# Reading a binder against a cotton golgin, one replacement at a time

The target is the RAB6-interacting golgin from Gossypium, the cotton genus; the sequence used may be only one domain of it.

Target sequence: MTRATATFHNVEQRKRKHRAKSSKVMMKLISETRRKKQQSCWKEAAAAPPQGRLKRMETELAKMKAEMRDSAESLMAGKVEADQAEAKLQVLKLKLLAVKEIEAFLMGFL

Starting binder sequence: SKAQEKLRKQLEKRIKIKNKAIKELDDDNKEAQEISNKLAEAKKNGSPEQKALAEEGLKALKELIVELAAFKKEVEAMVEKAKALLQ

Co-folded model of the target and the binder:
């Protein structure tokens, strides 16, 4: 296996590890946001009159679900874009490295 | 509003990372062009085996320079999209 081929193989492995780590961070952020919003919702429900408390709580839960979905979608889309861009950047840098190795080998004769 | 502020900070961070990548792509493109000149010299003056290797490198560099420029434009478009969302 050539050195350039081995380098490309390592990039693919790094890309897989980077995706897994990014997904874990995303899920942690979503979980934290959900927990904080749920706490706020319960406090507001407790302060309202009985009939209004239930309706307000249901409305706030719906708003929280929509906000969490929008936030998660934006973060996930941005994370996927960043991961793909980083992977492509690394591939291009490895192609450059392979040619640099060719140059270095040839310059040893000149 | 707090969710909106977190999104804004994430977009700003991603713009910074992409601007750094744009600079790296410019530097890599410049380096690729410099190596192309050196391989062109080796192509003229080498043994048959050295000429073949230099030609392989030049072919790869020609494709790489195009890819670097195209990807830079892609990243620039991502930056402009993110900036529009910050407005």
């Amino acid at each position: 296996m050539t050195r350039a081929t081995a380098t490309f193989h390592n990039v693919e492995q790094r890309k897989r590890k980077h995706r897994a780590k990014s997904s874990k961070v995303m899920m942690k952020l979503i979980s934290e946001t959900r927990r904080k919003k749920q706490q706020s919702c319960w406090k507001e429900a407790a302060a309202a009159p009985p009939q209004g408390r239930l309706k307000r709580m249901e409305t706030e839960l719906a708003k929280m679900k929509a906000e969490m979905r929008d936030s998660a979608e934006s973060l996930m889309a941005g994370k996927v874009e960043a991961d793909q861009a980083e992977a492509k950047l690394q591939v291009l840098k490895l192609k450059l490295l392979a040619v640099k190795e060719i140059e270095a080998f040839l310059m040893g004769f000149l | 509003s707090k969710a909106q502020e977190k999104l804004r900070k994430q977009l700003e961070k991603r713009i910074k990372i992409k601007n750094k990548a744009i600079k790296e792509l410019d530097d890599d493109n410049k380096e690729a062009q410099e190596i192309s000149n050196k391989l062109a010299e080796a192509k003229k003056n080498g043994s048959p085996e050295q000429k073949a290797l230099a030609e392989e490198g030049l072919k790869a560099l020609k494709e790489l320079i195009v890819e670097l420029a195209a990807f830079k434009k892609e990243v620039e478009a991502m930056v402009e999209k993110a900036k529009a969302l910050l407005q």

Everything below is computed, not measured: a model predicts both the structures and how well each candidate binds.

## The middle of helix 1 and its partners on helix 2

The first candidate makes one replacement, S36L. Ser36 sits on the binder's helix 1 and has no steady contact with the target. Bearing the S36L substitution, the binder is predicted to bind the target with about the same strength. The starting design therefore remains the reference, and S36L is dropped, as is any replacement that doesn't move the prediction up. Leu36 finds no steady contact either, so a greasy side chain here probably has nothing on the target to bury against.

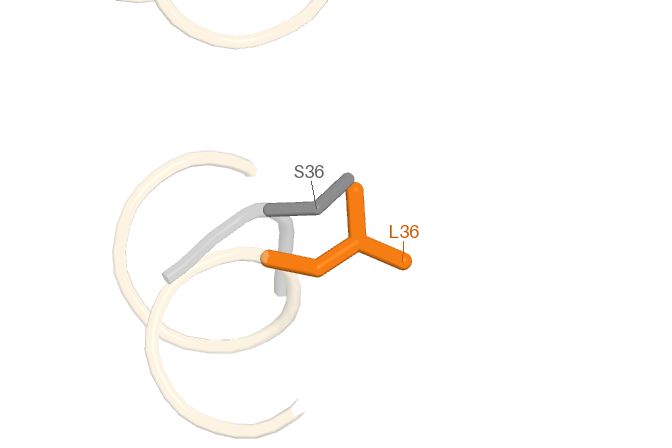
S36L on binder helix 1, with the old side chain in gray and the new one in orange; no target residue, which would be blue, is close enough to be drawn. Throughout, dashed lines are the polar contacts of just the one model drawn; the text counts only contacts that most of the models share.

The next candidate combines I35K and E67Y. In the reference, Ile35 on helix 1 packs against target Lys100 and Glu103, while Glu67 on helix 2 packs on Leu92 and forms a salt bridge with Lys95. Carrying I35K and E67Y, the complex is computed to be far less stable than the reference. The model finds no reliable placement for it, so there are no new contacts to read. One plausible factor is that Lys35 brings a positive charge close to Lys100, while Tyr67 gives up the charge that paired with Lys95. The two effects can't be separated.

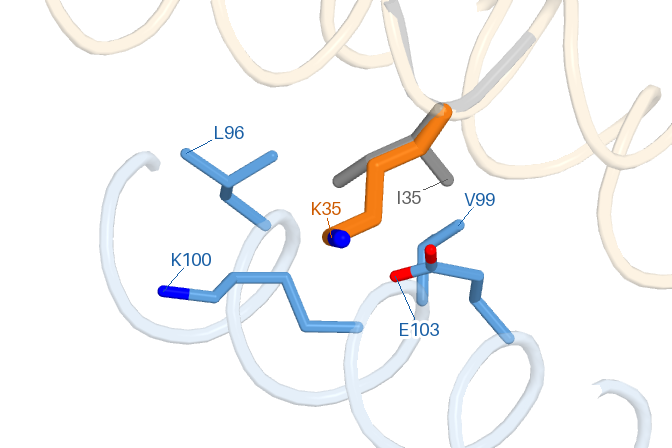
I35K laid onto the earlier design's pose, near target Leu96, Val99, Lys100 and Glu103.

Three replacements come next: L39R, L53I and A54F. Leu39, on helix 1, packs on target Glu103. Leu53, on helix 2, packs on Ile102, Phe105 and Leu106, and its neighbor Ala54 only grazes Leu106. Note on L39R, L53I and A54F: predicted binding goes down, by a large margin. Again the model can't settle the complex with confidence. The trio changes charge, shape and bulk all at once, and nothing here says which change matters most.

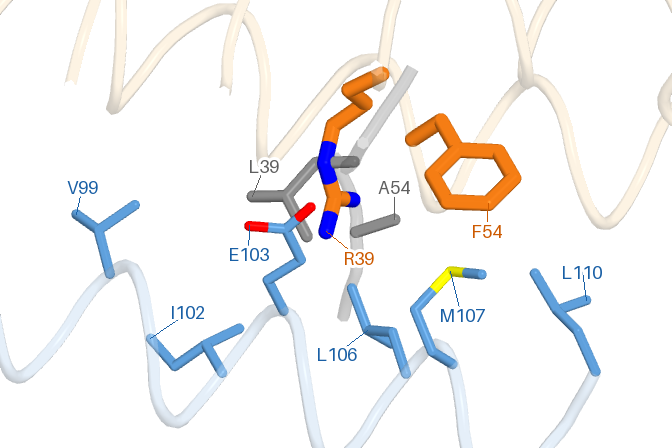
L39R and A54F, near target Val99, Ile102, Glu103, Leu106, Met107 and Leu110.

## Helix 2 against the target's leucines and lysines

This candidate carries A54E, L64I and F71A. Ala54 has its slight touch on Leu106. Leu64 packs on target Leu92, Lys95 and Leu96, and Phe71 covers Ala85, Lys88, Leu89 and Leu92. Grafting A54E, L64I and F71A onto the reference is expected to loosen its grip on the target severely. No trustworthy pose emerges. Ala71 is much smaller than Phe71, so lost hydrophobic cover may contribute, though the other two replacements could matter as much.

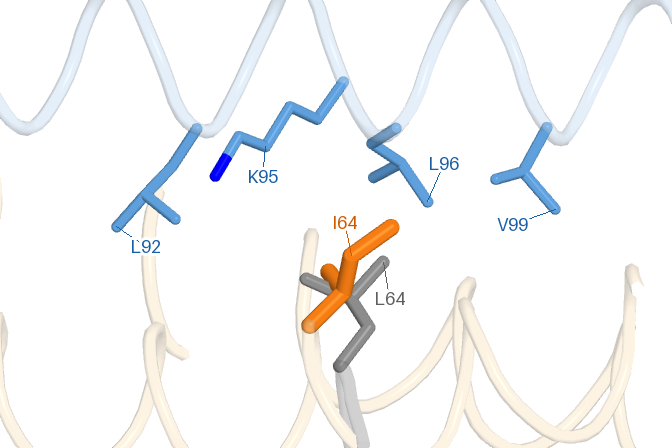
L64I on binder helix 2, near target Leu92, Lys95, Leu96 and Val99.

Back on helix 1, the next candidate brings Q10L, E24R and L25M. Gln10 makes marginal contact with target Leu75, Glu24 packs on and forms a salt bridge with Lys93, and Leu25 packs on Leu89. The short version for Q10L, E24R and L25M: likely worse binding, by a clear margin. Leu10 now packs on target Met26 and Met25 keeps Leu89, but Arg24 sits near Lys93, positive beside positive. Asp28 of the binder also loses its salt bridge with Lys93. That repulsion is a reasonable suspect, though the trio was not split up.

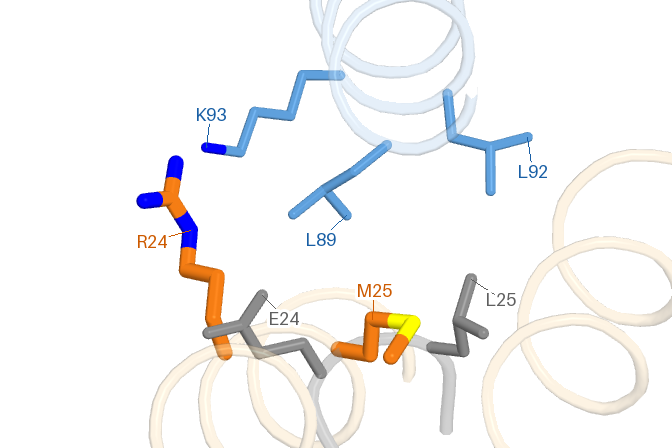
E24R and L25M on binder helix 1, near target Leu89, Leu92 and Lys93.

The following candidate joins L39F on helix 1 with L68I and F71D on helix 2. The old Leu39 packs on Glu103, Leu68 on Leu92, and Phe71 on Ala85, Lys88, Leu89 and Leu92. Bearing the L39F, L68I and F71D substitutions, the binder is predicted to bind the target far less strongly. Phe39 actually gains neighbors, packing on Val99, Ile102, Glu103 and Leu106, and Ile68 keeps Leu92. Asp71, however, retains only Leu92. Binder Lys81 gains a salt bridge with Glu81, while Asp28 loses its own with Lys93. A charged side chain in a largely greasy spot may be part of the problem.

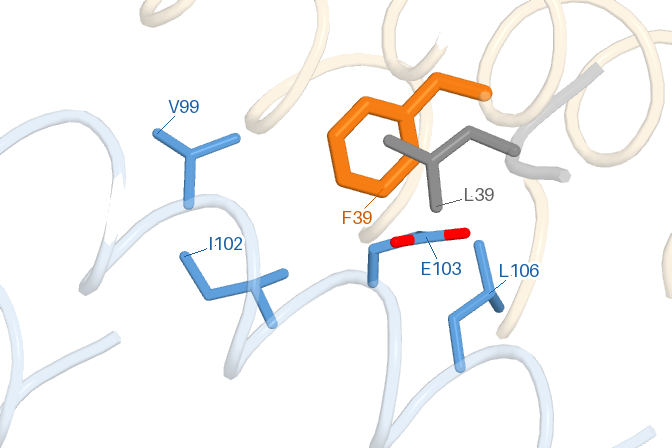
L39F on binder helix 1, near target Val99, Ile102, Glu103 and Leu106.

L25F, E31Q and E74R arrive together in the next candidate. Leu25 packs on target Leu89, Glu31 packs on and forms a salt bridge with Lys100, and Glu74 forms one with Lys88. Carrying these three, the complex is modelled as far less stable than the reference. The pose is too uncertain to give contacts. Gln31 has no charge to offer Lys100 and Arg74 would face Lys88 with a matching one, so weaker electrostatics may be involved, alongside whatever Phe25 does.

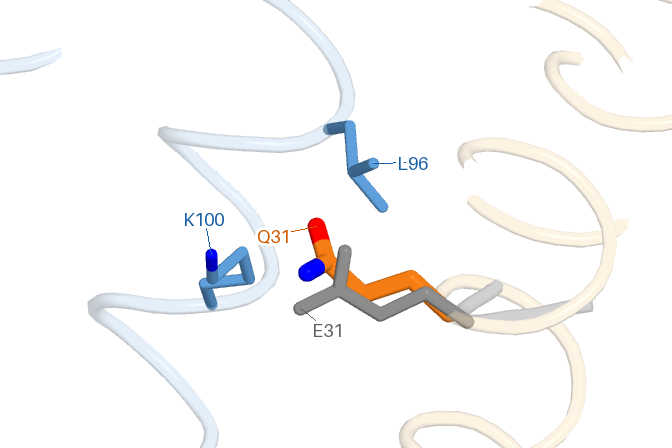
E31Q laid onto the earlier design's pose, near target Leu96 and Lys100.

## Position 39, taken alone

Now a single replacement, L39W, at the helix 1 leucine that packs on target Glu103. Note on L39W: predicted binding goes down, and steeply. The model has no dependable placement to show for Trp39. Tryptophan is much larger than leucine, so crowding is a fair guess, but there are no contacts to confirm it.

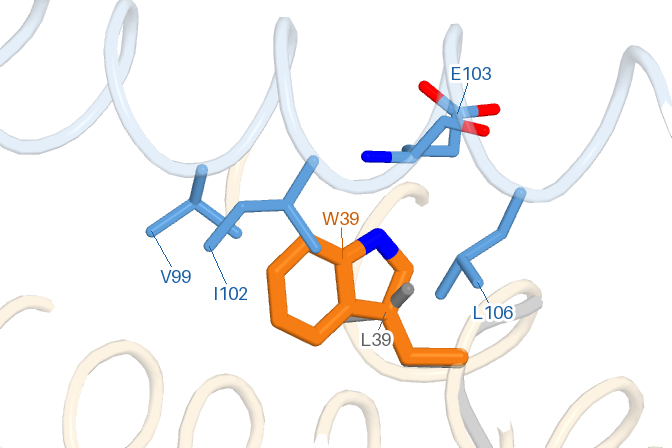
L39W laid onto the earlier design's pose, near target Val99, Ile102, Glu103 and Leu106.

The same position then goes the other way in size, with L39A. The residue being replaced is still Leu39, against Glu103. Grafting L39A onto the reference is predicted to loosen its grip on the target, once more by a large margin. Here too the complex can't be placed with confidence. Alanine offers less hydrophobic surface than leucine, and together with L39W this suggests that the site is sensitive to size in both directions.

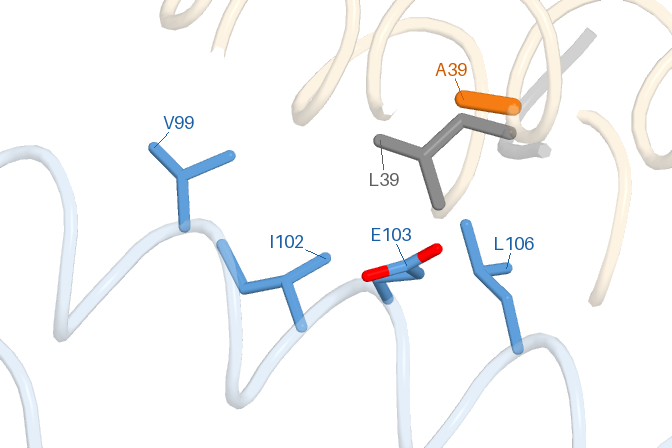
L39A on binder helix 1, near target Val99, Ile102, Glu103 and Leu106.

## The two ends of helix 1

Toward the start of helix 1, the next candidate makes Q10F alone. Gln10 has that marginal touch on Leu75. The short version for Q10F: likely no real change. Phe10 packs on target Met26, but nearby Arg14 of the binder no longer packs on Gly78. One contact gained and one lost may roughly cancel.

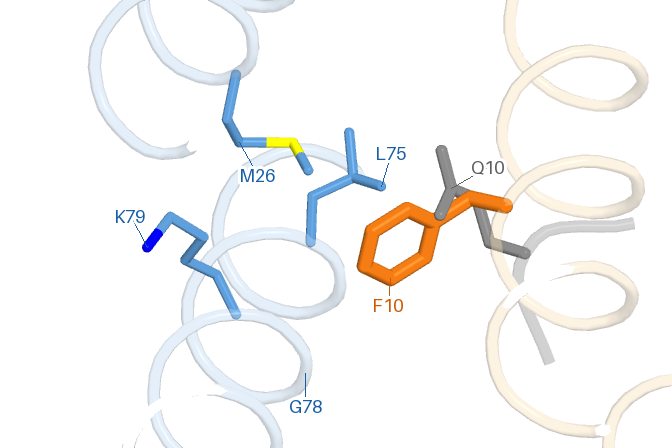
Q10F on binder helix 1, near target Met26, Leu75, Gly78 and Lys79.

At the far end of the helix, K38H and A42F come as a pair. Lys38 packs on and forms a salt bridge with target Glu103, while Ala42 lightly brushes Leu106, Met107 and Leu110. Bearing the K38H and A42F substitutions, the binder is predicted to bind the target more strongly, and it becomes the new reference. His38 hydrogen-bonds to Glu103, and Phe42 packs firmly on Leu106 and Met107. The added aromatic surface among greasy residues is a likely contributor, although the pair was not tested separately.

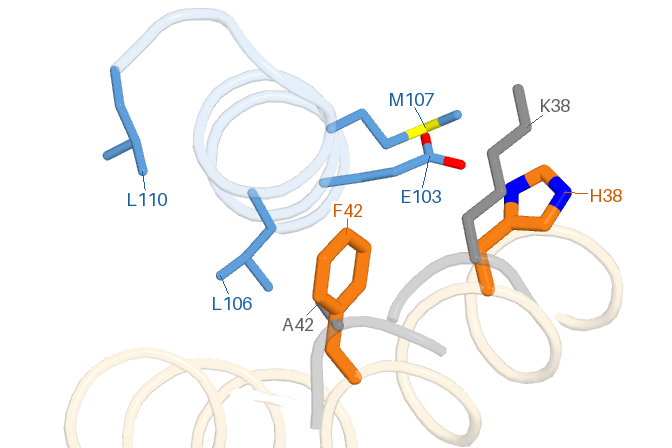
K38H and A42F on binder helix 1, near target Glu103, Leu106, Met107 and Leu110.

Keeping Phe42, the next candidate makes H38R, replacing the histidine that hydrogen-bonds to Glu103. Carrying H38R, the complex appears about as stable as the reference in the prediction, so His38 stays. Arg38 packs on Glu103 and forms a salt bridge with it. Either side chain can pair with this acidic residue, which may be why the swap matters little.

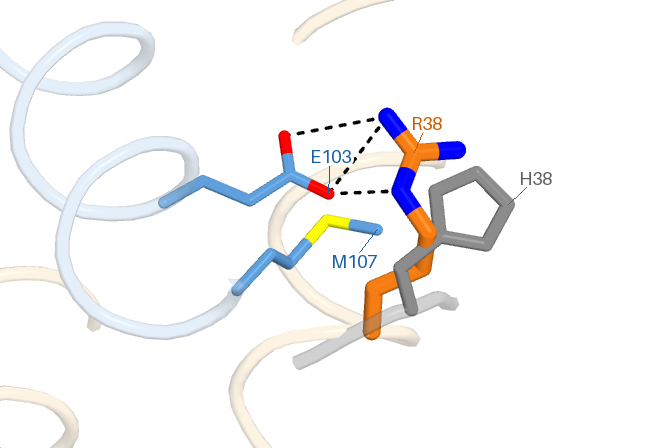
H38R on binder helix 1, near target Glu103 and Met107.

Next come Q4R and A21R. Gln4 has no steady target contact, and Ala21 barely reaches Leu89. Note on Q4R and A21R: predicted binding stays about where it was, and neither is kept. Arg4 still finds no steady partner. Arg21 forms a salt bridge with target Glu86 and packs on Leu89; elsewhere, Leu39 gains Ile102 while Met78 loses Ala85. Why the new salt bridge brings no visible benefit is not clear from the contacts.

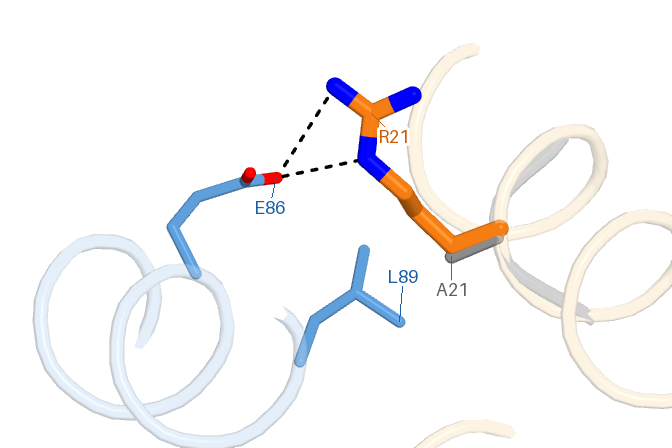
A21R on binder helix 1, with the old binder laid onto the new pose, near target Glu86 and Leu89.

A3F is tried by itself near the start of the helix, where Ala3 has no steady contact. Grafting A3F onto the reference is expected to leave its grip on the target about unchanged. Phe3 does pack on target Thr33 and Met68, but that new contact by itself doesn't appear to shift the prediction.

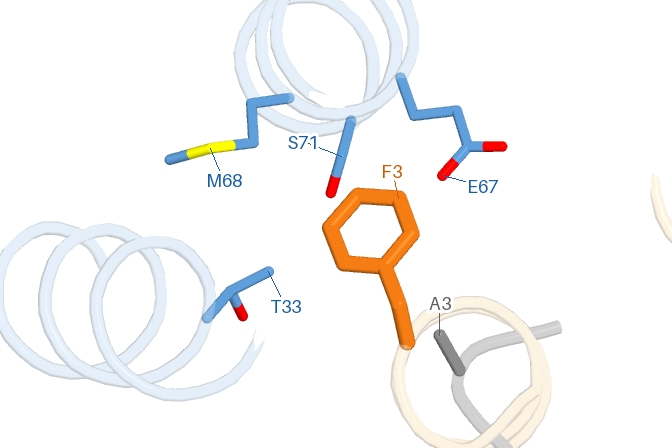
A3F on binder helix 1, near target Thr33, Glu67, Met68 and Ser71.

## Both helices along the shared core

The next candidate returns to helix 2 with L64F. Leu64 packs on target Leu92, Lys95 and Leu96. The short version for L64F: likely worse binding, plainly so. Phe64 keeps Leu92 and Leu96 but loses Lys95. Around it, binder Leu25 loses Leu89, and both Glu67 and Leu68 lose Leu92. The larger ring may be disturbing its neighbors' packing.

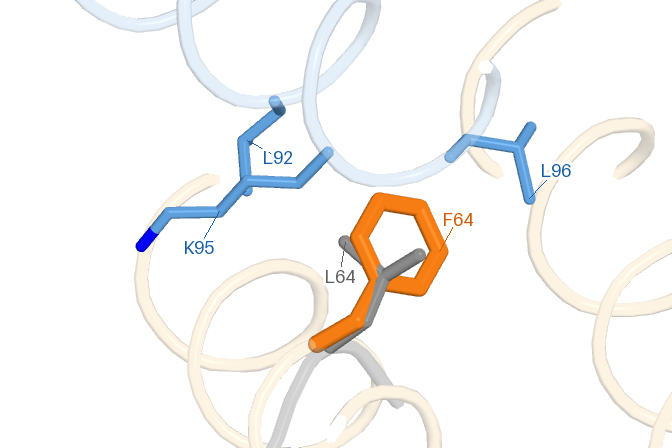
L64F on binder helix 2, with the old binder laid onto the new pose, near target Leu92, Lys95 and Leu96.

L25R and L61Y are paired next. Leu25 packs on Leu89 from helix 1, and Leu61 packs on Val99 from helix 2. Bearing the L25R and L61Y substitutions, the binder is predicted to bind the target far less strongly. The pose shifts, Arg25 loses steady contact, and Tyr61 still packs on Val99. Asp28 loses its salt bridge with Lys93, despite a few new contacts elsewhere. Trading a greasy residue for a charged one at position 25 is a plausible cause, but not an isolated one.

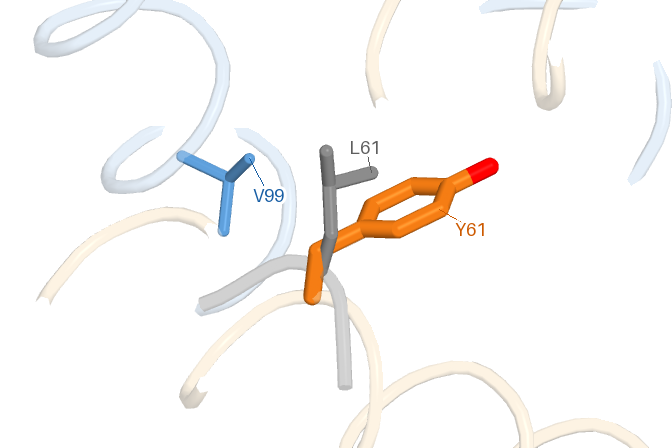
L61Y on binder helix 2, with the old binder laid onto the new pose, near target Val99.

Three helix 1 replacements are then combined: A3F, L7F and A21R. Ala3 lacks steady contact, Leu7 packs on target Leu75, and Ala21 grazes Leu89. Carrying all three, the complex is predicted to be more stable than the reference, and they are all kept. Phe3 packs on Thr33, Met68 and Ser71; Phe7 on Ser71, Ser74 and Leu75; and Arg21 pairs with Glu86. Binder Gln10 and Arg14 also gain Leu75. Broader aromatic cover may help, but L7F was never tried alone, so the gain could belong to it or to the combination.

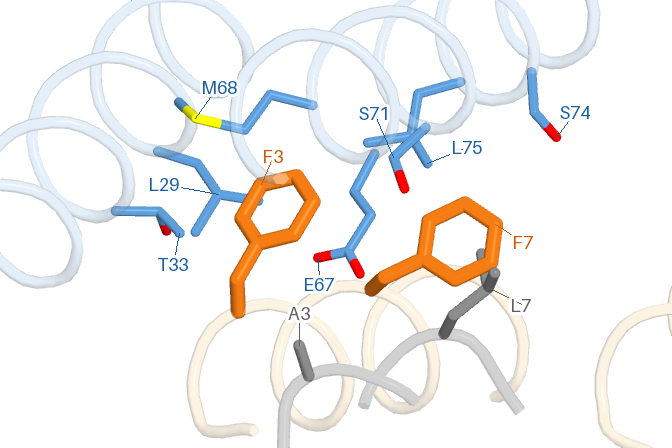
A3F and L7F on binder helix 1, near target Leu29, Thr33, Glu67, Met68, Ser71, Ser74 and Leu75.

On helix 2, F71L replaces the phenylalanine that packs on Ala85, Lys88, Leu89 and Leu92. Note on F71L: predicted binding goes up, and Leu71 is kept. It packs on the same four target residues, while Phe7 loses Ser74 and Arg14 loses Gly78. The contacts don't explain the gain; a smaller side chain may simply fit more comfortably.

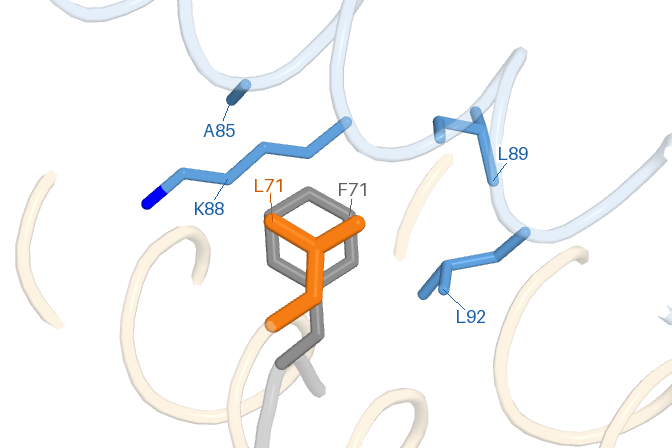
F71L on binder helix 2, near target Ala85, Lys88, Leu89 and Leu92.

This last candidate is the overall best, predicted to bind far better than the starting design. It carries A3F, L7F, A21R, K38H, A42F and F71L.

Final binder sequence: SKFQEKFRKQLEKRIKIKNKRIKELDDDNKEAQEISNHLAEFKKNGSPEQKALAEEGLKALKELIVELAALKKEVEAMVEKAKALLQ

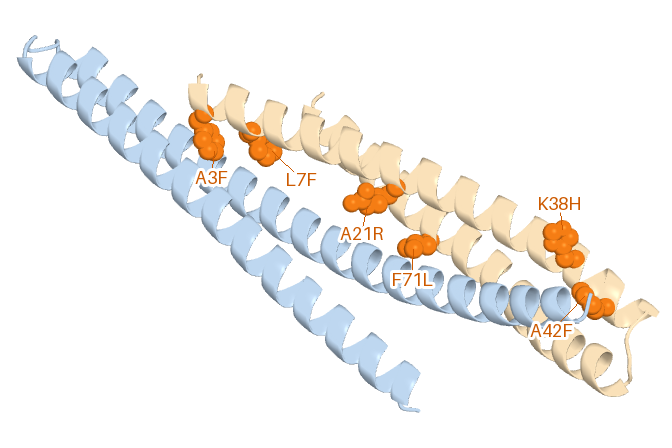
The whole final complex, with the target in pale blue, the binder in pale orange, and the side chains that differ from the start as orange spheres.

## What this target wants from a binder

The predictions favor a greasy seam flanked by matched charges. Leucine at position 39 is the clearest requirement: tryptophan and alanine each fail alone, and arginine and phenylalanine sit in groups that fall just as far. Leu64 also looks worth keeping, since phenylalanine alone weakens the prediction. At position 71, leucine is favored over phenylalanine; alanine and aspartate appear only in losing groups. Leu25 probably belongs too, though its replacements were never tested alone.

Along the edges, acidic binder residues suit the target's lysines: Glu24 and Asp28 at Lys93, Glu31 at Lys100, Glu67 at Lys95, and Glu74 at Lys88. Placing positive charge there is best avoided, although the evidence comes from grouped replacements. Position 38 tolerates histidine or arginine opposite Glu103.

At the ends of helix 1, aromatic residues at 3, 7 and 42 accompany predicted gains, with the credit still shared: Phe3 alone changes little. Arg21 likewise comes with a gain only in company. Positions 10 and 36 offer little reward for added bulk. The broader lesson is that a new contact is not automatically a better binder; it also has to leave its neighbors in place.